Mutations in a minibinder designed against a Chloroflexota Rieske domain-containing protein

The target was a Rieske domain-containing protein from a Chloroflexota bacterium, possibly a single domain of it, with the sequence: MATRVAGRESAWDDRWPATFDQSLDWASGDFVEVAAVEDVEDGTLRAIEVDGQSLVLGNVDGKLYAVSGLCSHLGSKLALGSLHGPTLTCFAHLWTYDIRTGEPVWPPMARVAPGYRLRSHPVRIEGGKIWVSRRPGRRGLN

The starting design was a 77-residue, three-helix minibinder with the sequence: NKEADKEYLEGQAKMFKENDKKIEGMSEEETLKANIKAFEAVKELTKSIEGLSEKEESIKKIDNAIKIRKEMLKKLQ

Predicted complex (target, then binder):
């Protein structure tokens, strides 16, 4: 799940998919403030940590996405990689992912074999700040 | 095919793991040289596996990675 960054403030956005997991209660402390919106420019990556979990935050055309920060190949730091559109490429060994979902893009076997998808964490923007869920979202809904 | 794709995944992982251990403690220049050699070896593995899915796209990706690292290496020399 990703929240748009256009503008510097947001309210709860009724454009979220109906399948969004509403058990992730923003008011209950499911979300952690990780950065200011202006700190993550379009096309950039930022390493973040949420409850000891290494994540990487990326900006794709004003929308923010958070996925596992360690490459599912051999554990290299994805924040050191590159982001071209939604495509996140690990610098170490070129494994690539769609940052919007965590799905592997390359190599081909990574797309079909179990265990290579990155965990995707819901992102919200409130008060000019980026908030990331402590828990991954439901697969295929982020 | 899936058997070829599995062979490729396992083979490249082995090659990269070996290289990752070798480059520990190397200078930036030495690391770039080692990484270029590792990508060249993975390119040869990619070419050698009959029936590999998206073989040509994988070769293009590896070639680009080598090109970038060669350019970085030239700036250090």
């Amino acid at each position: 799940m990703a929240t748009r960054v256009a503008g510097r403030e947001s309210a709860w956005d009724d454009r979220w998919p109906a399948t969004f997991d509403q058990s992730l209660d923003w008011a209950s402390g499911d979300f952690v403030e990780v950065a200011a919106v202006e700190d993550v420019e379009d096309g950039t990556l930022r390493a973040i940590e949420v409850d000891g979990q290494s994540l990487v935050l990326g900006n794709v055309d004003g929308k923010l996405y958070a996925v596992s920060g360690l490459c599912s190949h051999l554990g290299s730091k994805l924040a050191l990689g590159s982001l071209h559109g939604p495509t996140l490429t690990c610098f170490a060994h070129l494994w690539t992912y769609d940052i919007r979902t965590g799905e592997p893009v390359w190599p081909p076997m990574a797309r079909v074999a179990p265990g290579y998808r990155l965990r995707s964490h819901p992102v919200r923007i409130e008060g000019g700040k980026i908030w990331v869920s402590r828990r991954p979202g439901r697969r295929g809904l982020n | 095919n899936k058997e070829a794709d599995k062979e490729y995944l396992e083979g490249q992982a082995k090659m990269f793991k070996e290289n990752d251990k070798k480059i520990e403690g190397m200078s930036e220049e030495e690391t770039l040289k080692a990484n270029i050699k590792a990508f060249e070896a993975v390119k040869e593995l990619t070419k050698s596996i009959e029936g590999l899915s998206e073989k040509e796209e994988s070769i293009k990706k590896i070639d680009n990675a080598i090109k970038i690292r060669k350019e970085m290496l030239k700036k250090l020399q």

The site comprised the target's strand residues L94 and W95, loop residues H73, L74, F91, H93, W106 and Y116, and helical residues P108, M109 and R111. The binder met this largely aromatic and nonpolar surface mainly through helices 1 and 3, with additional contacts from helix 2 and the loop after it. All structures and binding effects described here were computed, not measured. Every mutation was made in the binder, and each mutant was built from and compared with the parent, meaning the best design up to that point.

The first mutant, S53D, changed a serine in the loop before helix 3 that rested against target P108. The modelled interface improved greatly, and the mutant became the parent. The aspartate lay against the same proline and made no new contact. Its negative charge may have suited the neighbourhood of target R111, but the contacts themselves did not explain the gain.

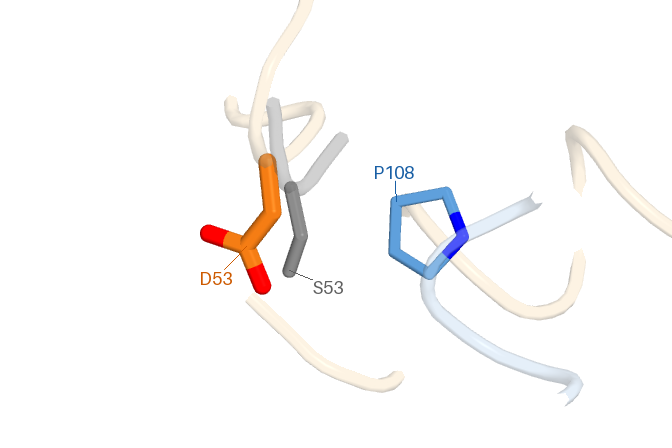
S53D beside target P108, with the old side chain in gray, the new one in orange and target residues in blue, as in all close-ups. Dashes in these pictures mark polar contacts in a single prediction; the text counts only contacts that most of the models share.

F16E replaced a phenylalanine in helix 1 that packed against target H73 and H93. The modelled interface deteriorated sharply, and the mutation was dropped. The binder could no longer be placed reliably on the target. Glutamate offers a charge in place of a broad nonpolar face, and probably could not substitute for the ring against the histidines.

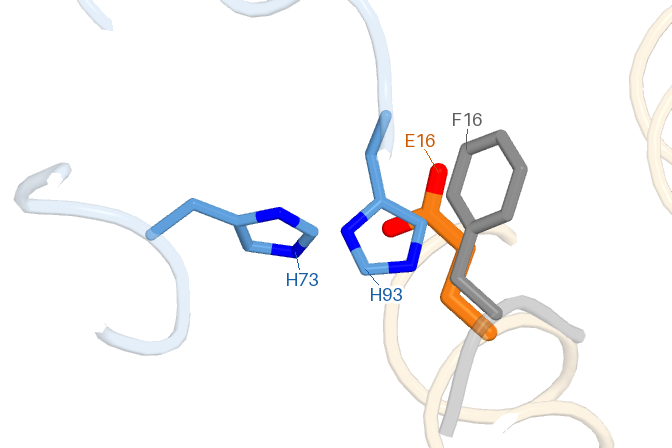
F16E with target H73 and H93.

F16H/F39L altered the same phenylalanine together with one in helix 2 that contacted target L94. A large deterioration of the modelled interface followed, and the parent was kept. No dependable binding arrangement emerged. Histidine is aromatic but smaller and more polar than phenylalanine, and leucine has less surface to offer, so either mutation could have been responsible.

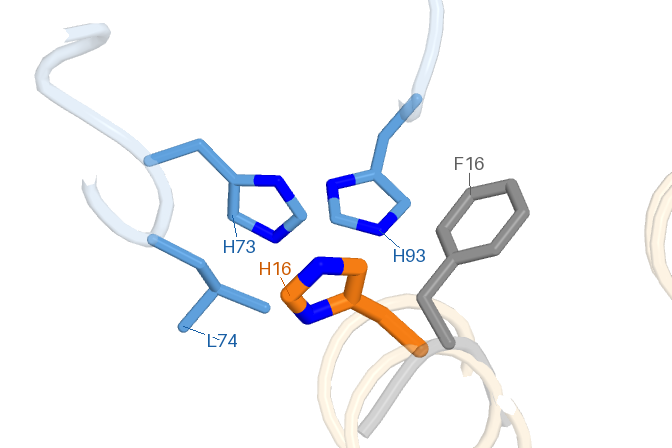
F16H with target H73, L74 and H93, the mutant being overlaid on the parent's pose.

K2F changed a lysine at the start of helix 1 that only grazed target M109. The modelled interface improved, and K2F was carried forward with S53D. The new ring packed against M109, and binder Y8 gained a contact with target P107. Methionine's flexible, sulfur-containing side chain pairs well with aromatic rings, so the mutation probably extended the nonpolar contact at this edge of the site.

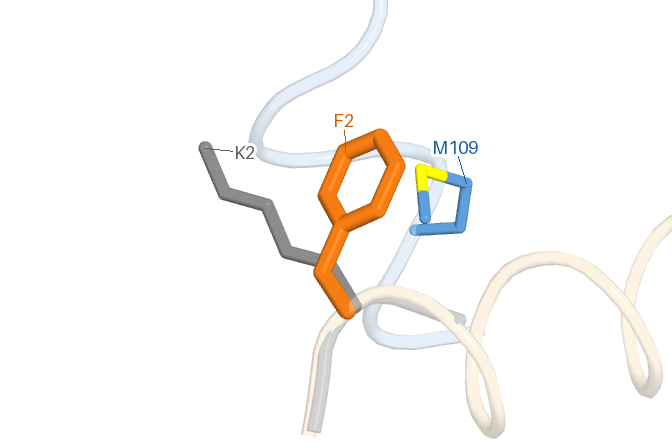
K2F next to target M109.

F16Q put a neutral amide in place of the ring that lay against target H73 and H93. The modelled interface deteriorated severely, and the mutant was set aside. The binder took up a different pose, in which the glutamine touched target L70. As glutamine is uncharged, this suggested that loss of the ring was damaging even when no charge was introduced.

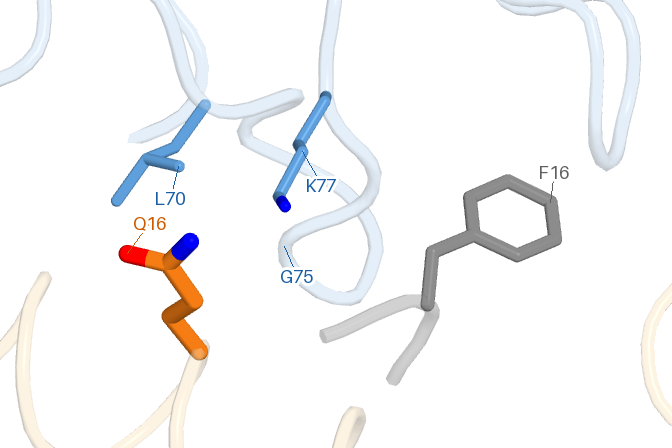
F16Q with target L70, G75 and K77, the parent binder being overlaid on the mutant's pose.

N35Q lengthened a helix 2 side chain that had no consistent contact with the target. The modelled interface deteriorated, so the asparagine was retained. The glutamine found no lasting partner either, while binder Y8 lost its contact with target P107. An indirect effect on how the helices sat was possible, although the contacts gave no clear cause.

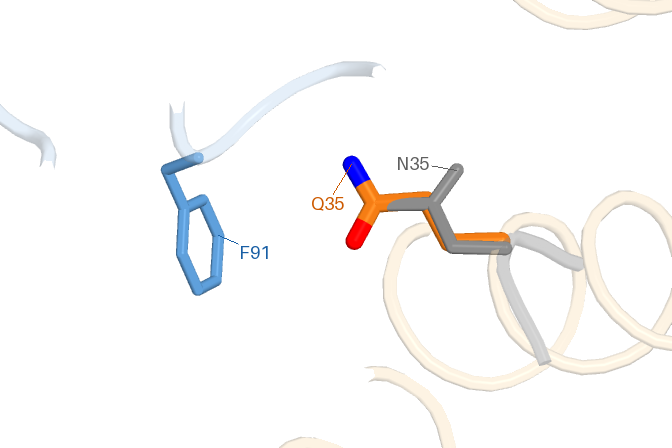
N35Q shown with target F91.

Y8L/F16T exchanged two aromatic residues of helix 1, the tyrosine lying on target W106 and P107 and the phenylalanine on target H73 and H93. The modelled interface deteriorated markedly, and neither mutation was kept. The position of the binder became uncertain. The two effects could not be separated, but the result matched those of the other mutants lacking F16, and threonine is both small and a poor helix former.

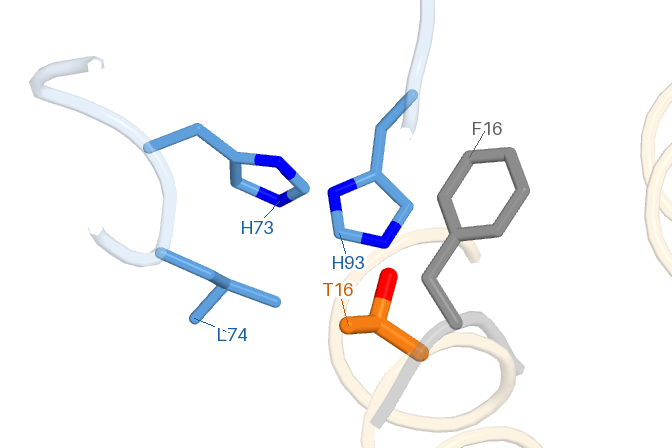
F16T with target H73, L74 and H93, the mutant being superimposed on the parent's pose.

Q12I replaced a helix 1 glutamine that formed a hydrogen bond with target W95. The result was a large deterioration of the modelled interface, and the parent stood. Isoleucine packed against target W95, W106 and P107, and binder F16 also reached W95, but binder K17 lost its contact with target L74. The added nonpolar packing apparently did not make up for the hydrogen bond, which isoleucine's side chain cannot form.

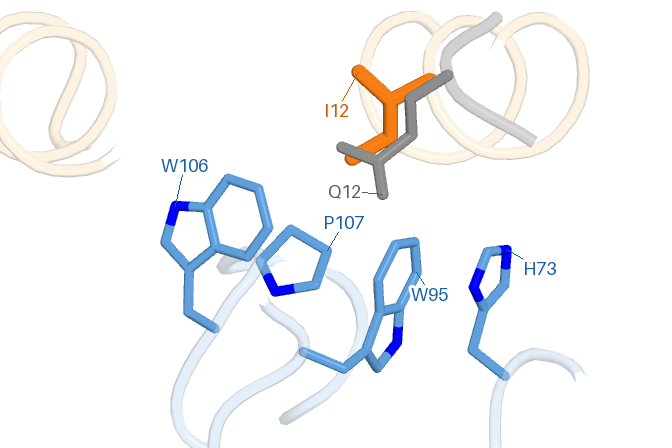
Q12I among target H73, W95, W106 and P107.

Q12R substituted arginine for the same hydrogen-bonding partner of target W95. Here too the modelled interface deteriorated greatly, and the mutation was discarded. No reliable placement of the binder was obtained. Although arginine can donate hydrogen bonds, it is long and charged, and probably fitted poorly among the target's rings.

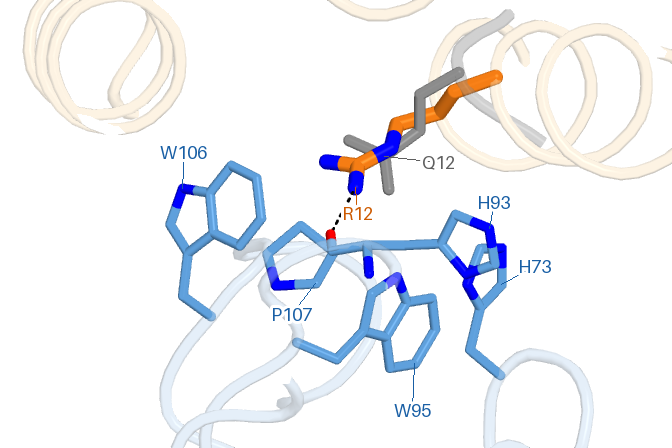
Q12R with target H73, H93, W95, W106 and P107.

Q12L exchanged the glutamine bonded to target W95 for leucine. The modelled interface deteriorated, though less than with isoleucine, and the glutamine stayed. The contacts changed just as they had in Q12I, with packing on target W95, W106 and P107, binder F16 reaching W95, and binder K17 leaving target L74. Leucine's better fit to a helix may have softened the loss, but all three substitutions pointed to a preference for a neutral polar side chain here.

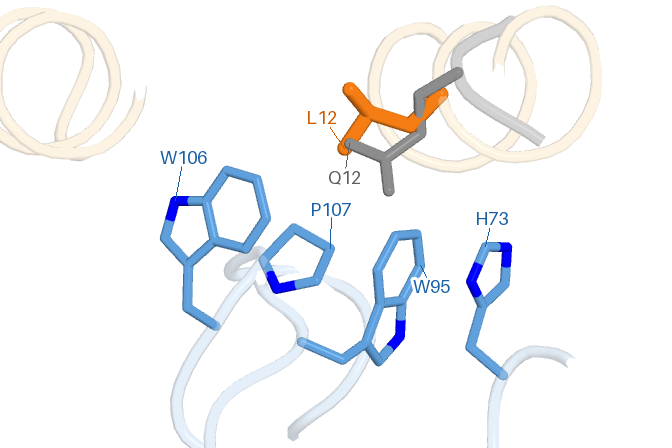
Q12L among target H73, W95, W106 and P107.

Y8M/A13N changed the helix 1 tyrosine on target W106 and P107 and an alanine that only brushed target H73. The modelled interface improved, and both mutations joined S53D and K2F in the parent. The asparagine formed a hydrogen bond with H73, whereas the methionine made no persistent target contact. Binder F2 additionally reached target V112, and binder F16 lost H73 while staying on target H93. The new hydrogen bond was a plausible contributor, but neither mutation was tested alone. The tyrosine's contacts were evidently dispensable in this combination.

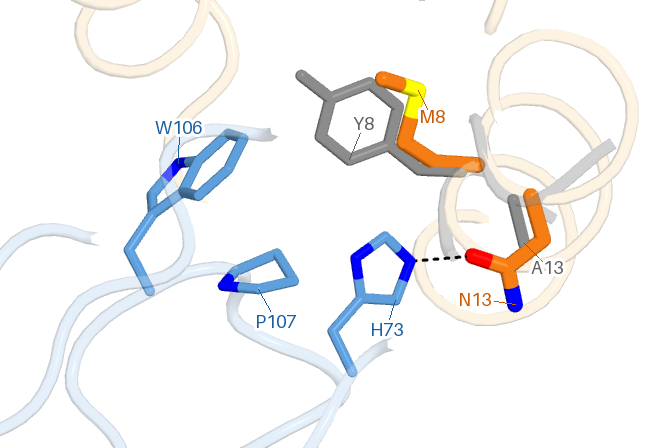
Y8M/A13N with target H73, W106 and P107.

L9M/F39P replaced a helix 1 leucine that packed on target W95 and M109, and the helix 2 phenylalanine on target L94. With this pair the modelled interface deteriorated sharply, and the parent was unchanged. Methionine preserved the leucine's contacts and added target P107, while proline made no stable contact with the target. Proline tends to disrupt helices, which made it the likelier cause, although the mutant did not isolate it.

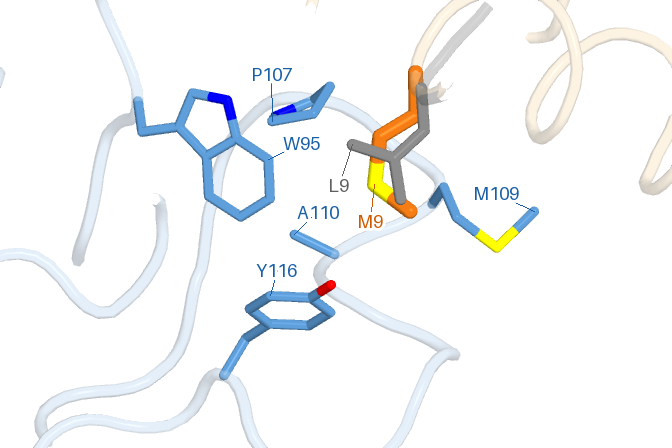
L9M with target W95, P107, M109, A110 and Y116.

R69L removed a helix 3 arginine that lay against target F91 and formed a hydrogen bond with its backbone. The modelled interface deteriorated greatly, and the arginine was retained. Leucine made no sustained contact with the target. It was presumably too short to cover the ring, and it had no polar tip for the backbone, so both interactions were lost at once.

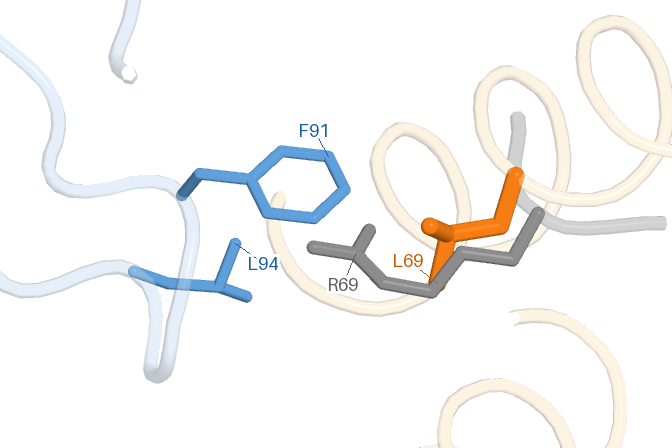
R69L shown with target F91 and L94.

L9E/D53L changed the leucine on target W95 and M109 and the loop aspartate on target P108. A severe deterioration of the modelled interface resulted, and the pair was not adopted. The glutamate formed a hydrogen bond with target Y116 but gave up the leucine's packing, and binder Q12 lost its bond to W95. The leucine at position 53 still touched P108. A charge in the nonpolar patch around position 9 was a likely cost, though a contribution from D53L could not be excluded.

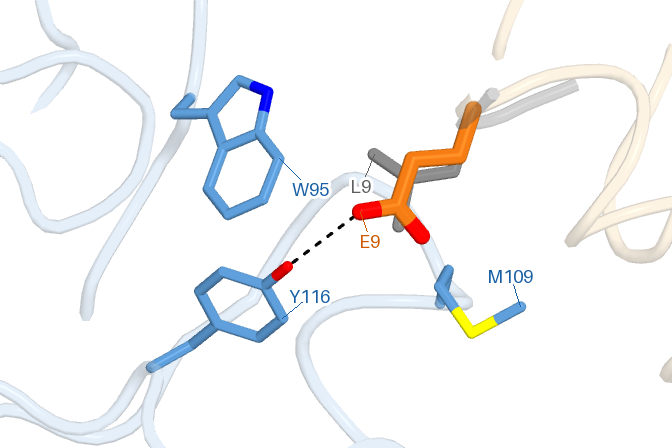
L9E with target W95, M109 and Y116.

N13Q/E54D lengthened the asparagine bonded to target H73 and shortened a loop glutamate that packed on target P108 and formed a salt bridge with target R111. The modelled interface deteriorated markedly, leaving the parent in place. The glutamine touched H73 without a hydrogen bond, and the aspartate kept the salt bridge but lost P108. Each mutation preserved its functional group, suggesting that side-chain length mattered at one or both positions.

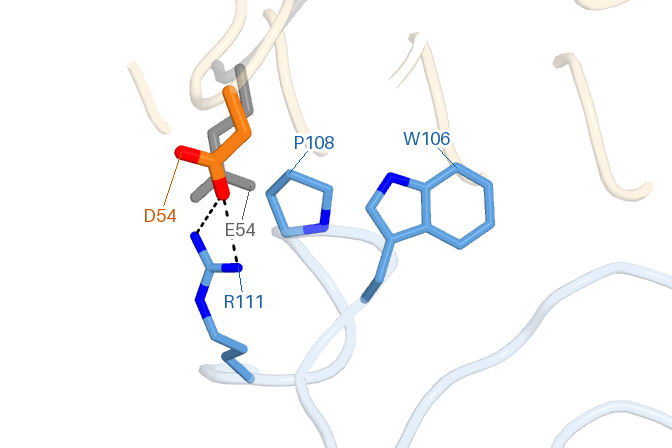
E54D with target W106, P108 and R111.

D53S restored the original serine at the loop position against target P108. The modelled interface was essentially unchanged, and the parent kept its aspartate. Serine made the same contact with the proline. The large benefit of S53D in the starting design was therefore not mirrored by a loss on reversal. The intervening mutations may have reduced the importance of this position, but the contacts did not resolve the difference.

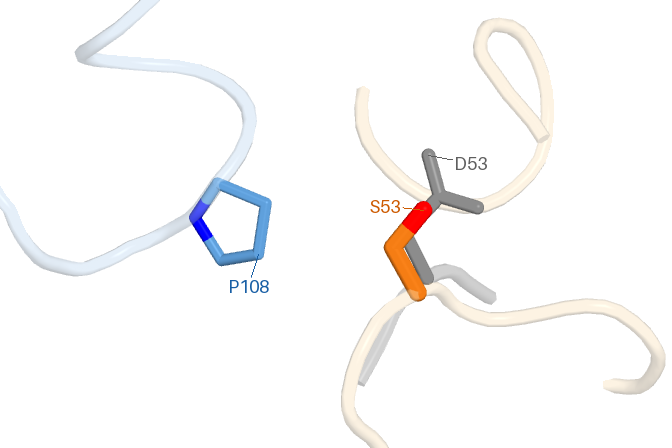
D53S beside target P108.

K61F replaced a helix 3 lysine that packed on target L94 and W106 and, in this parent, formed a hydrogen bond with target T96. The modelled interface deteriorated, and the mutation was not carried forward. Phenylalanine touched all three residues and binder I62 gained a contact with W106, but the hydrogen bond disappeared. Lysine probably suited the position because it combined a flexible nonpolar stem with a polar end.

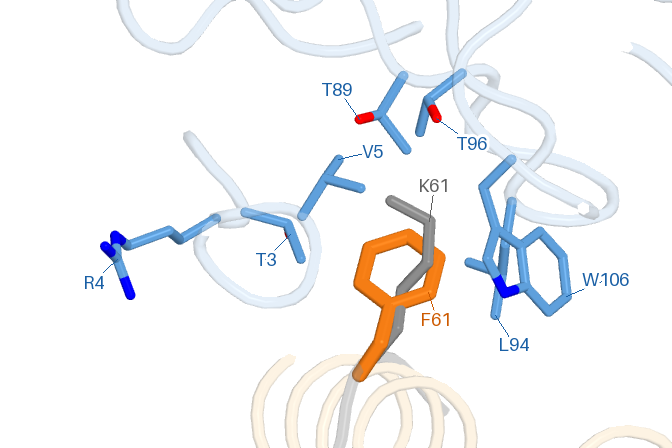
K61F with target residues including T89, L94, T96 and W106, the parent binder being overlaid on the mutant's pose.

D20Y changed a helix 1 aspartate that formed a hydrogen bond with target H93. The modelled interface deteriorated substantially, so the parent was retained. The binder had no well-defined position on the target. The bulky tyrosine probably could neither reproduce the short carboxylate's bond to the histidine nor fit easily in the same space.

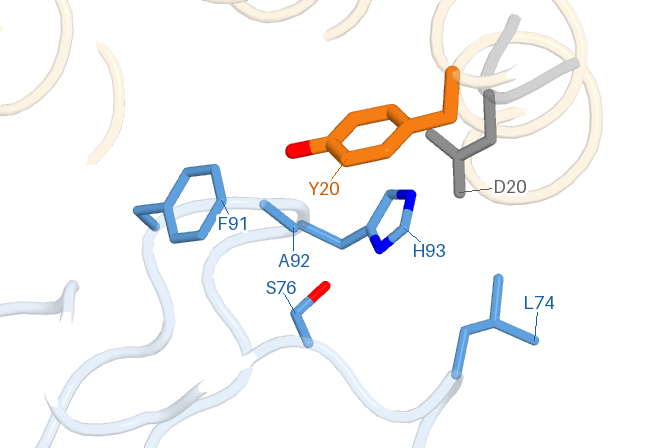
D20Y with target L74, S76, F91, A92 and H93.

F39E/M72F altered the helix 2 phenylalanine on target L94 and a helix 3 methionine on target F91. The deterioration of the modelled interface was large, and both mutations were discarded. The pose shifted, with the glutamate touching target H93 and the new phenylalanine making no regular target contact. Binder F2 also lost target V112, and binder R69 no longer packed on F91. Either the charge at a nonpolar position or the rigid ring replacing a flexible chain could have displaced the binder.

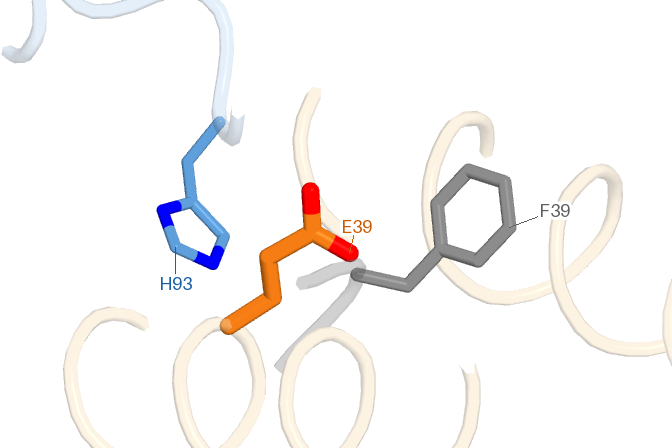
F39E with target H93, the parent binder being superimposed on the mutant's pose.

The best design overall was K2F/Y8M/A13N/S53D, whose modelled interface was confidently predicted and greatly improved over that of the starting design. Its sequence was: NFEADKEMLEGQNKMFKENDKKIEGMSEEETLKANIKAFEAVKELTKSIEGLDEKEESIKKIDNAIKIRKEMLKKLQ

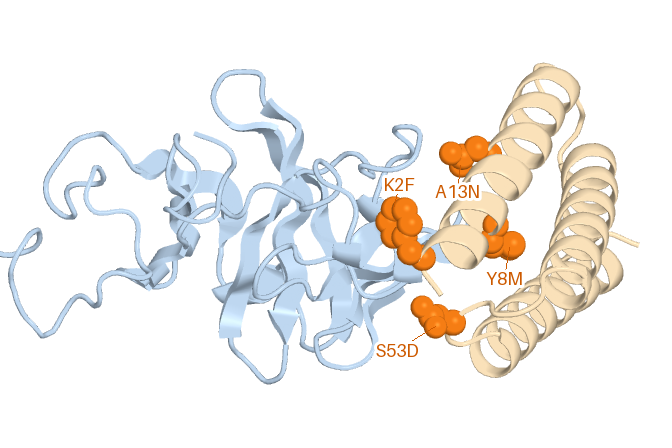
The final complex, with the target in pale blue, the binder in pale orange and the side chains that differ from the starting design as orange spheres.

Taken together, the predictions favored nonpolar packing accompanied by well-placed polar groups. On binder helix 1, they favored phenylalanine at position 16 against target H93, since every mutant lacking it fared much worse, and phenylalanine at position 2 against target M109 and V112. The clearest polar preferences were binder Q12 for target W95, D20 for target H93, R69 for the ring and backbone of target F91, and K61 for its packing on target L94 and W106 and its bond to target T96.

Support from paired mutations was less direct. It favored nonpolar residues at binder L9, against target W95 and M109, at F39, against target L94, and at M72, against target F91. It also favored a short amide at binder N13 for target H73, and a glutamate at binder position 54, long enough to touch target P108 while pairing with R111. Binder position 53 accepted aspartate or serine in the final background, and position 8 did not need an aromatic ring. Binder D5 and K6 on target M109, K17 on target L74, S58 on target W106 and A65 on target L94 completed the interface but were not varied.

The predictions argued against trading hydrogen-bonding side chains for nonpolar or bulky ones, even when the replacement touched more of the target. Less directly, they disfavored charges at binder positions 9 and 39, proline within helix 2, and the assumption that a side chain one carbon longer or shorter would serve equally well.